# Interface edits in a minibinder against the ribonuclease P protein component

The target was the ribonuclease P protein component from Actinomycetes.

Target sequence: MLHRGHRMRDGEEFRRTMRRGTKAVTPTVVAHVAPGTDGVRSVGFVVSKAVGPAVVRNRVKRRLRHLMAQRIERLPAGTRVVVRALPPAATADSLADDLDASLDRGLRRSADRTATSVGRS

Starting binder sequence: MSLKFSKEELNEISDKLYNLKRAGGNVKTYAKHGITSEKIRAMFYQYFPDDPELAEEAVSLYQ

The two are predicted to dock like this:
């Protein structure tokens, strides 16, 4: 279960993570990853209307929430993640594998960006 | 971008493309099923209208 303390609730935080975070695309999901300013790990979910009617979208969000609850502790402290579902997420057998691949790549890209920024200063 | 898809069309193209990719398909396979590179690009630019870099990354999955 993804605890409320890890749930991204702030619309500005959503937009900032999606706009400024590193991105990793798979066939079923996109992960947006950004570092935060505190130690709290925060996860948000975006399921577009192209995925299906509200019942389908809510089921996809619930699946992604469950999958992220199993992964939250493995994220670096302070990590912000937004998981965006693409239409195949509703029926795909690969959702968990795609989520893992997207998180791994997004985290790697985020770490590389941070290392580059520190080297410049 | 000249092509626009309804929500139903996006869902159909996305699902078909996903299944073809999972089955080991490539650009030639997609085209045989009527999913040209132009359609794939148009679909992802429609998904990500404000983020062309993300759209291009998504396109690259199917190249």
């Amino acid at each position: 279960m993804l605890h409320r303390g890890h749930r991204m609730r702030d619309g500005e935080e959503f937009r900032r993570t999606m706009r400024r975070g590193t991105k990793a695309v798979t066939p079923t999901v996109v992960a947006h990853v950004a570092p935060g300013t505190d130690g709290v790990r925060s996860v948000g979910f975006v399921v577009s209307k192209a995925v299906g009617p509200a019942v389908v979208r809510n089921r996809v969000k619930r699946r992604l929430r469950h999958l992220m609850a199993q992964r939250i502790e493995r994220l670096p402290a302070g990590t912000r993640v937004v998981v965006r579902a693409l239409p195949p997420a509703a029926t795909a057998d690969s959702l968990a594998d795609d989520l893992d691949a997207s998180l791994d790549r997004g985290l790697r890209r985020s770490a590389d960006r941070t290392a580059t920024s520190v080297g410049r200063s | 971008m000249s092509l626009k898809f309804s929500k139903e069309e996006l869902n159909e193209i996305s699902d078909k493309l996903y299944n073809l990719k999972r089955a080991g398909g490539n650009v030639k396979t997609y085209a045989k099923h009527g999913i040209t590179s132009e359609k794939i690009r148009a679909m992802f630019y429609q998904y990500f209208p404000d983020d062309p870099e993300l759209a291009e990354e998504a396109v690259s999955l199917y190249q």

All structures and outcomes came from computed predictions of the interface, and none was measured.

## Design 1: L54A

L54A ranked far worse than the starting binder, which remained the current lead. In helix 4, L54 had rested against target K23, V25 and V30, whereas the alanine variant could not be placed reliably. A methyl group was probably too short to cover this largely nonpolar patch of strand surface.

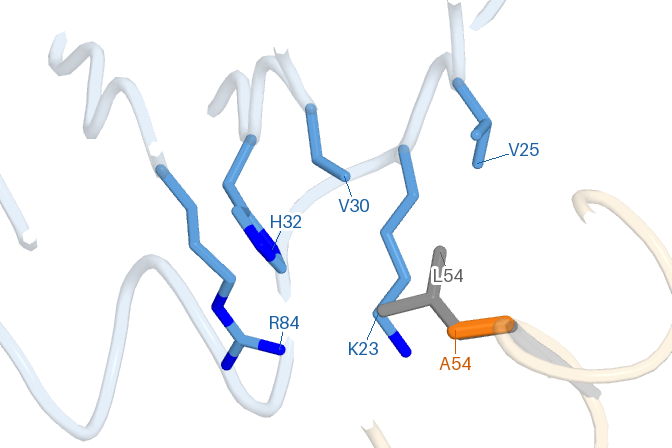
L54A laid onto the earlier pose, with the old side chain gray, the new one orange and target K23, V25, V30, H32 and R84 blue. Only one of the repeated predictions is pictured each time, with dashes for its possible hydrogen bonds; the discussion ignores those that don't recur across predictions.

## Design 2: L61F

With L61F, the binder scored far below the current lead. Also in helix 4, L61 had lain against target V25, T26 and P27, and phenylalanine left the binding mode uncertain. Both residues are hydrophobic, which suggested a problem of size or shape.

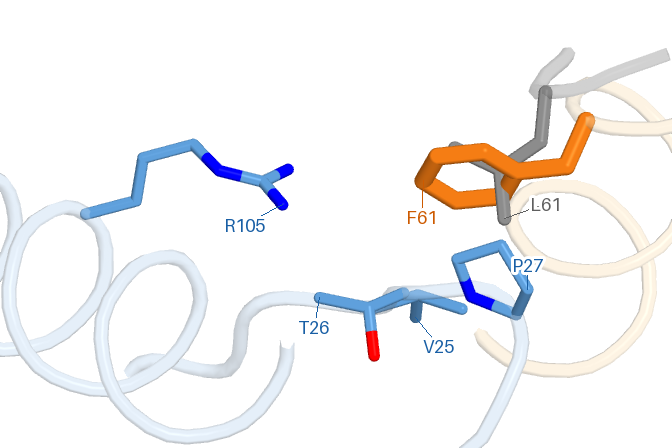
L61F beside target V25, T26, P27 and R105.

## Design 3: K7G

K7G ranked about level with the current lead and was not kept. The helix 1 lysine had touched target K49, while glycine made no consistent contact. That pairing of two positive side chains apparently offered little net benefit.

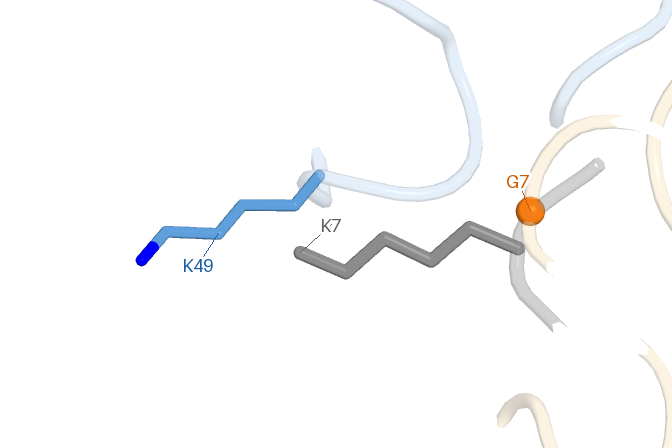
K7G with target K49.

## Design 4: L61Y

The L61Y design ranked far worse than the current lead. The fit of leucine against target V25, T26 and P27 gave way to an uncertain placement. Tyrosine thus behaved like phenylalanine, implicating their shared ring more than the added hydroxyl.

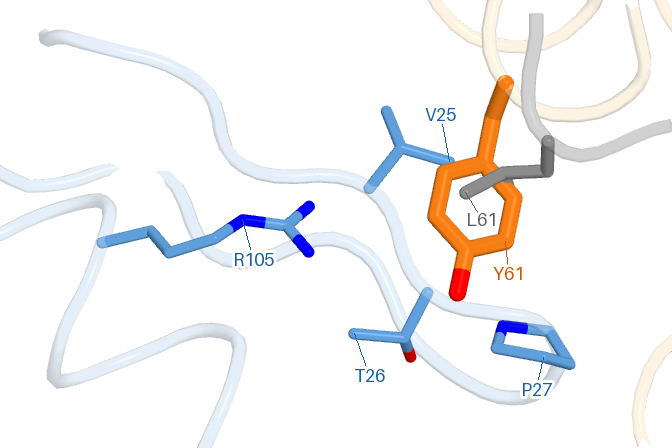
L61Y near target V25, T26, P27 and R105.

## Design 5: Y62W

Y62W scored far below the current lead. In helix 4, Y62 had only grazed target P27, yet tryptophan yielded no dependable model of the complex. So marginal a contact did not explain the size of the loss.

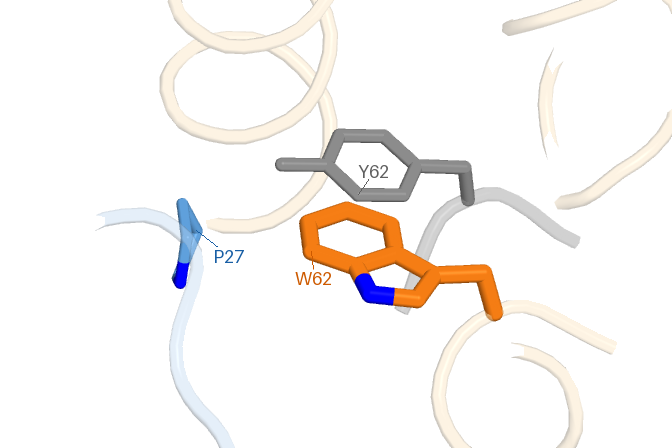
Y62W next to target P27.

## Design 6: D51Y

After D51Y, the binder ranked far worse than the current lead. The loop aspartate had formed a salt bridge with target K23, and the tyrosine variant had no well-defined position on the target. Loss of the charge pair, the added bulk or both could have been responsible.

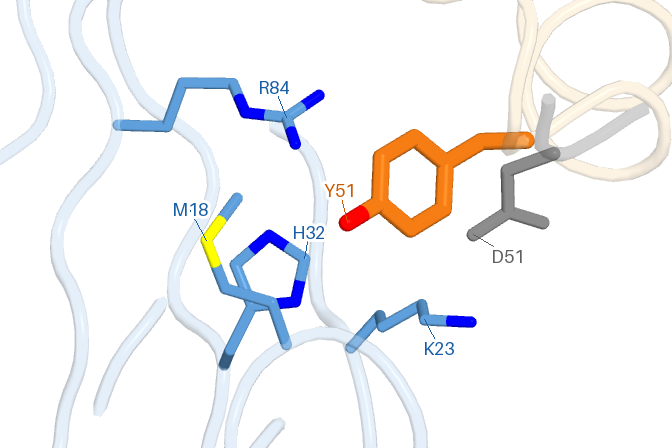
D51Y laid onto the earlier pose, with target M18, K23, H32 and R84.

## Design 7: K7D

K7D scored far above the current lead and was carried forward. Lysine had contacted target K49 alone, while aspartate lay against both K49 and A50. Since glycine had made little difference, removing the positive charge seemed insufficient. The gain more likely came from a short, negative side chain beside the target lysine, although no salt bridge was modelled.

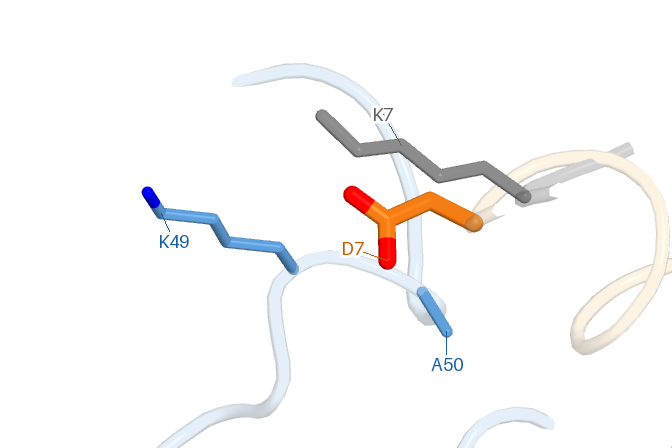
K7D with target K49 and A50.

## Design 8: Y47S

Made on the K7D background, Y47S ranked far worse than the current lead. The helix 3 tyrosine had leaned on target P87, and with serine the binder could not be positioned with confidence. A small polar side chain presumably left the nonpolar proline ring uncovered.

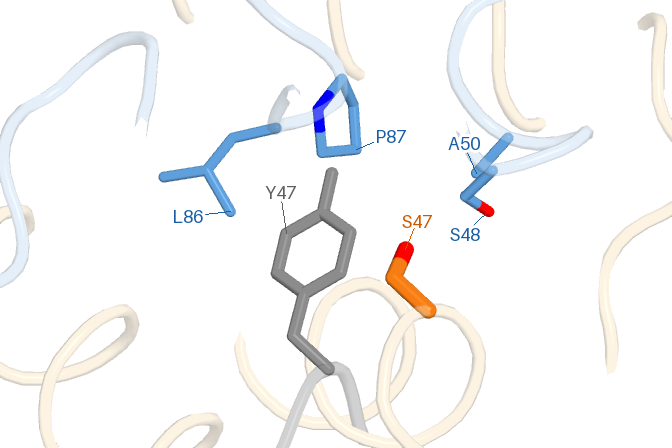
Y47S among target S48, A50, L86 and P87.

## Design 9: E57L

E57L left the ranking essentially unchanged and was not adopted. In helix 4 of the current lead, E57 touched target V25 and formed salt bridges with R105 and R109. Leucine retained only the V25 contact. Elsewhere, binder E53 gained a salt bridge to target K23, and binder L54 lost contact with V25. These shifts may have cancelled out, or the arginine bridges may have contributed little.

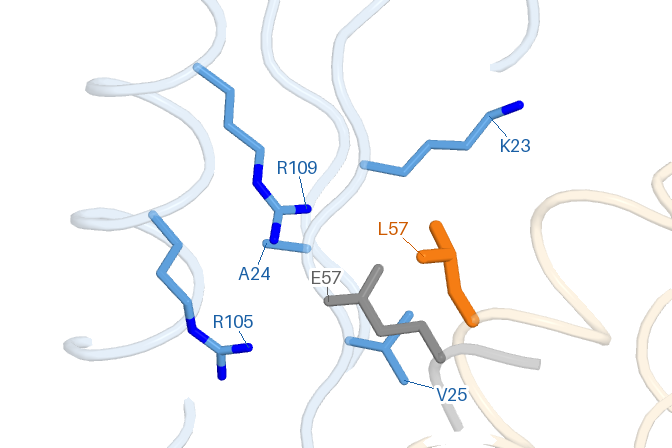
E57L alongside target K23, A24, V25, R105 and R109.

## Design 10: Y47W

The Y47W design scored below the current lead. Where tyrosine had met target P87, tryptophan also reached A50 and L86. The wider contact did not account for the decline, though the bulky indole may have fitted awkwardly.

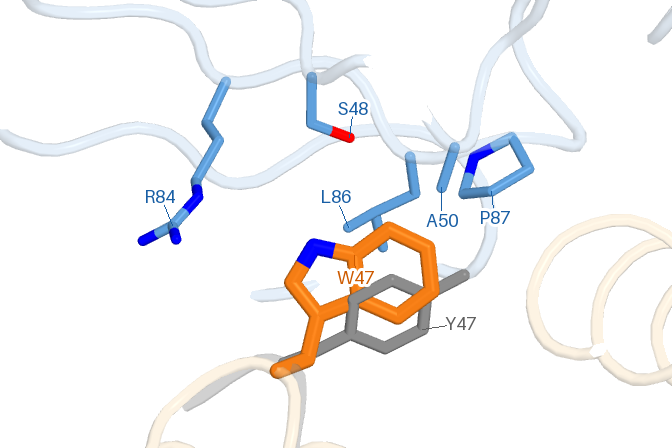
Y47W with target S48, A50, R84, L86 and P87.

## Design 11: Y47M

Y47M ranked better than the current lead and was retained alongside K7D. Methionine contacted target P87 just as tyrosine had, so no new partner explained the gain. Together with the serine and tyrosine results and the decline with tryptophan, this suggested a preference for a flexible nonpolar chain that could reach the proline without crowding it.

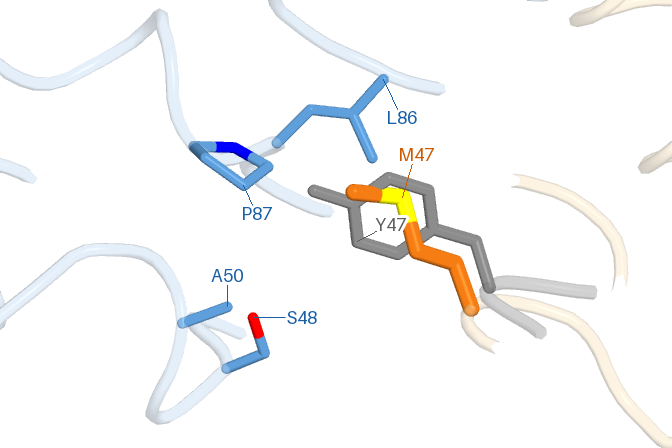
Y47M near target S48, A50, L86 and P87.

## Design 12: L61F

Repeated in the presence of K7D and Y47M, L61F again scored far below the current lead. This time phenylalanine could be placed, and it touched the same target residues as leucine: V25, T26 and P27. Binder D15 gained a hydrogen bond to target T91, while binder K21 lost contact with P27. The ring may have altered how the binder sat, consistent with a site better shaped for leucine.

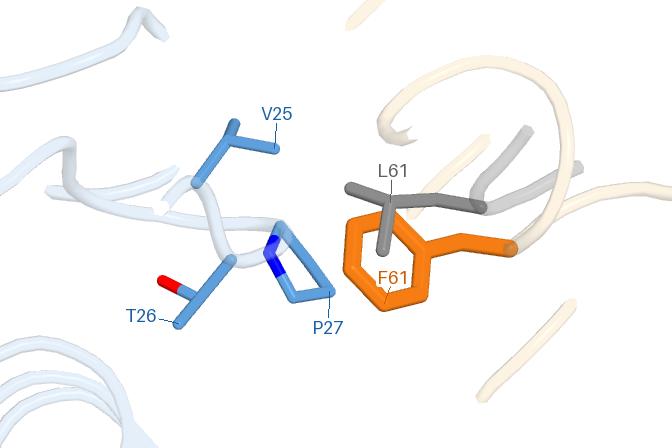
L61F with target V25, T26 and P27.

## Design 13: Y62L

With Y62L, the design ranked far worse than the current lead. Tyrosine had made only glancing contact with target P27, and leucine left the bound arrangement unresolved. The contacts again offered no explanation. Because both a larger and a smaller replacement fared poorly, Y62 may have supported the binder's own fold.

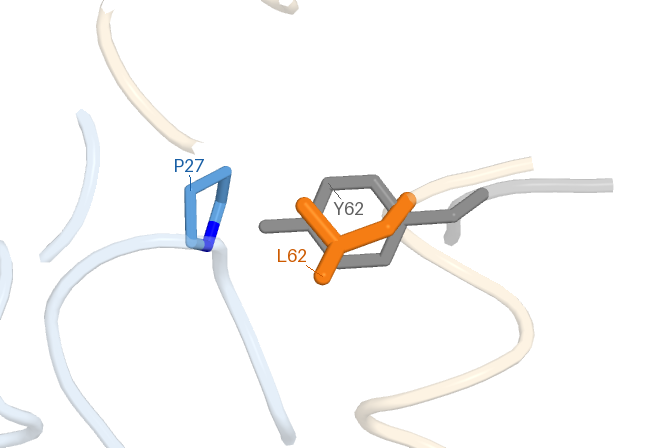
Y62L beside target P27.

## Design 14: S14W

S14W scored far below the current lead. The helix 1 serine had sat against target P87 and P88, and no reliable complex emerged with tryptophan. The helix probably approached these prolines too closely to admit a large side chain.

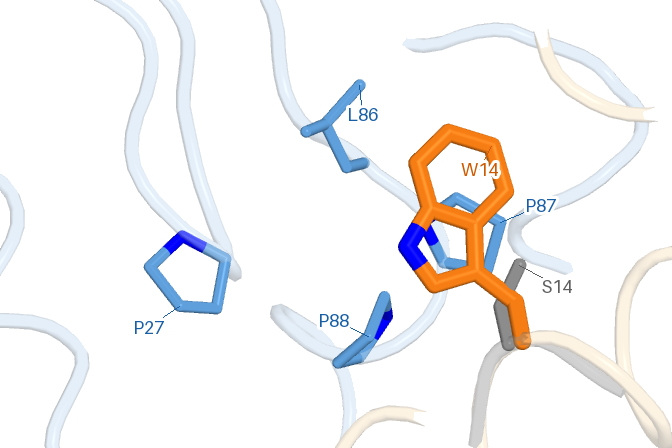
S14W among target P27, L86, P87 and P88.

## Design 15: D15I

D15I scored above the current lead and was carried forward with K7D and Y47M. The helix 1 aspartate had only brushed target P87, P88 and T91, whereas isoleucine settled against P87. A branched hydrocarbon likely suited the proline ring better than a carboxylate, which is costly to remove from water.

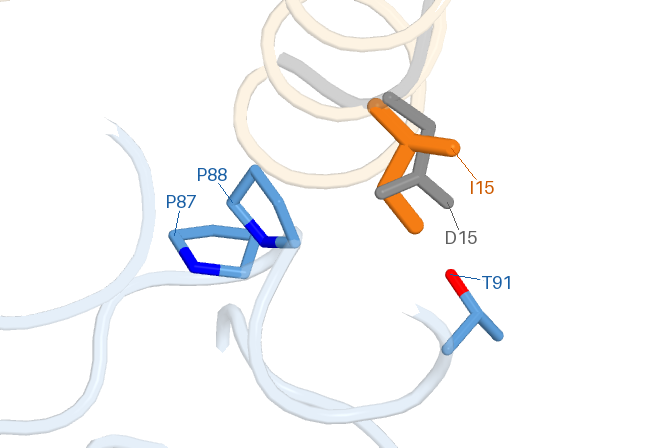
D15I with target P87, P88 and T91.

## Design 16: F48S

The F48S design ranked worse than the current lead. From a binder loop, F48 had nestled against target V30, R84 and L86, while serine offered only a hydrogen bond to R84. Binder I15 shifted from target P87 to P88, and binder F44 picked up target L86. Binder E53 also gained a salt bridge to target K23, as E57 lost its bridge to R105. The new interactions apparently did not make up for the lost aromatic packing.

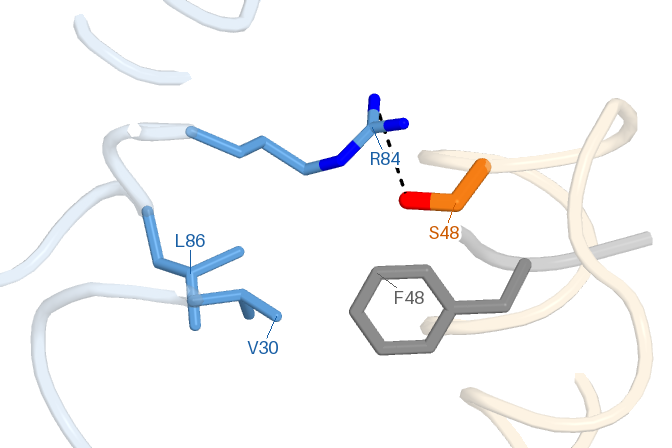
F48S near target V30, R84 and L86.

## Design 17: R22K

R22K scored about the same as the current lead, which stayed in place. Arginine and lysine each formed a salt bridge from helix 1 to target D93, suggesting that either positive group could serve.

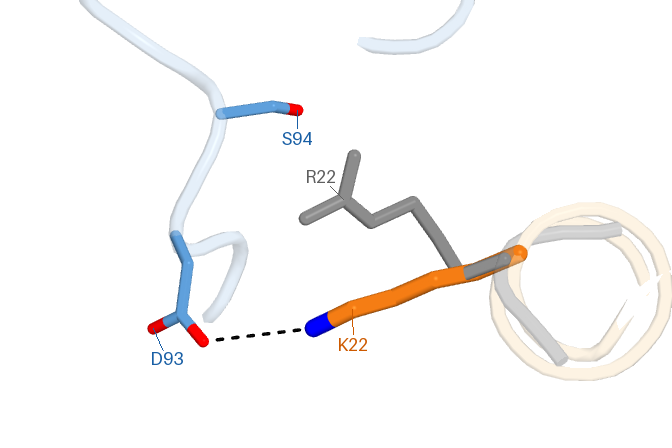
R22K beside target D93 and S94.

## Design 18: K21R

The ranking hardly moved with K21R, and the edit was not kept. Both side chains reached from helix 1 to target P27, plausibly using the hydrocarbon stretch that lysine and arginine share.

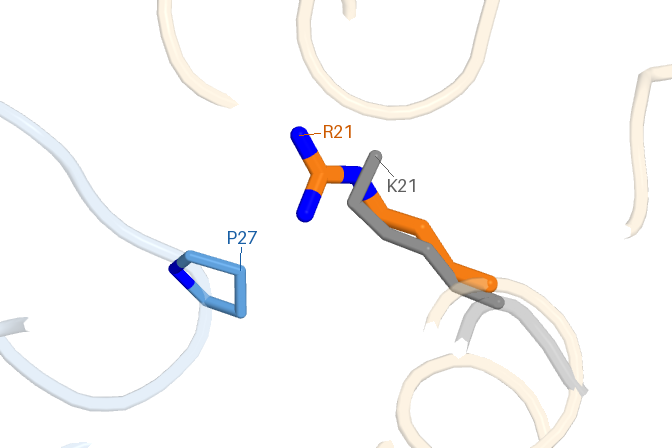
K21R with target P27.

## Design 19: D50S

D50S ranked on a par with the current lead and was not retained. Neither aspartate nor serine engaged the target consistently from this binder loop, in keeping with a peripheral position.

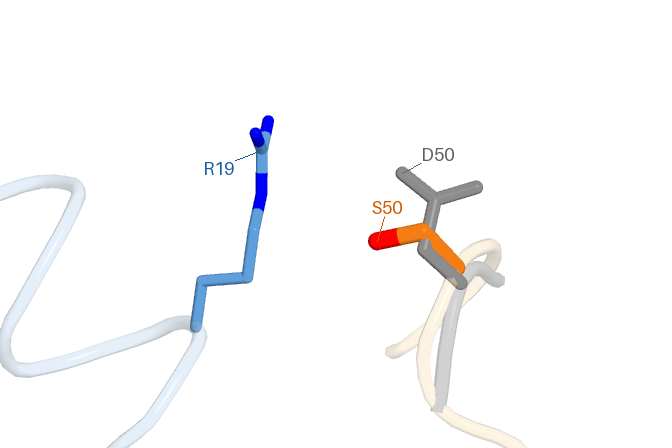
D50S shown with target R19.

## The design with K7D, D15I and Y47M

The best design overall combined K7D, D15I and Y47M. It ranked far better than the starting binder, and its interface was predicted with confidence.

Final binder sequence: MSLKFSDEELNEISIKLYNLKRAGGNVKTYAKHGITSEKIRAMFYQMFPDDPELAEEAVSLYQ

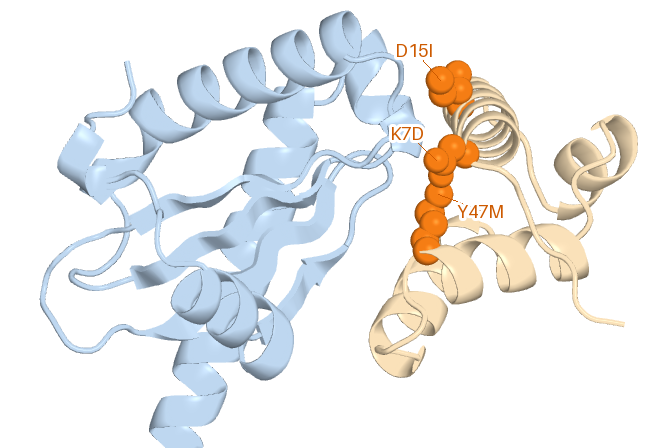
The final complex, with the target pale blue, the binder pale orange and the side chains from K7D, D15I and Y47M as orange spheres.

## What the predictions favored

The predictions favored closely fitting nonpolar side chains over two neighboring target surfaces. Binder F48, L54 and L61 covered the region around target V25, P27, V30 and L86, where shrinking F48 or L54, or making L61 aromatic, was penalized. Around target P87 and P88, the preferred binder residues were a small serine at 14, isoleucine at 15 and a flexible methionine at 47. Binder Y18 spanned target P27, T28, P88 and A92 and hydrogen-bonded to S94, while binder N11 hydrogen-bonded to the backbone of target A50 and V51. Neither was edited, so their importance remained untested.

Among charged positions, the models preferred aspartate at binder 7, beside target K49, and at binder 51, paired with target K23. Lysine and arginine served about equally at binder 21 and 22, and the acids at 50 and 57 tolerated the replacements tried.

The changes to avoid, by these predictions, were tryptophan at binder 14 or 47, aromatic rings at 51 or 61, very small residues at 47, 48 or 54, and replacement of Y62 despite its slight contact. Overall, a side chain's fit appeared to matter more than how many target residues it touched.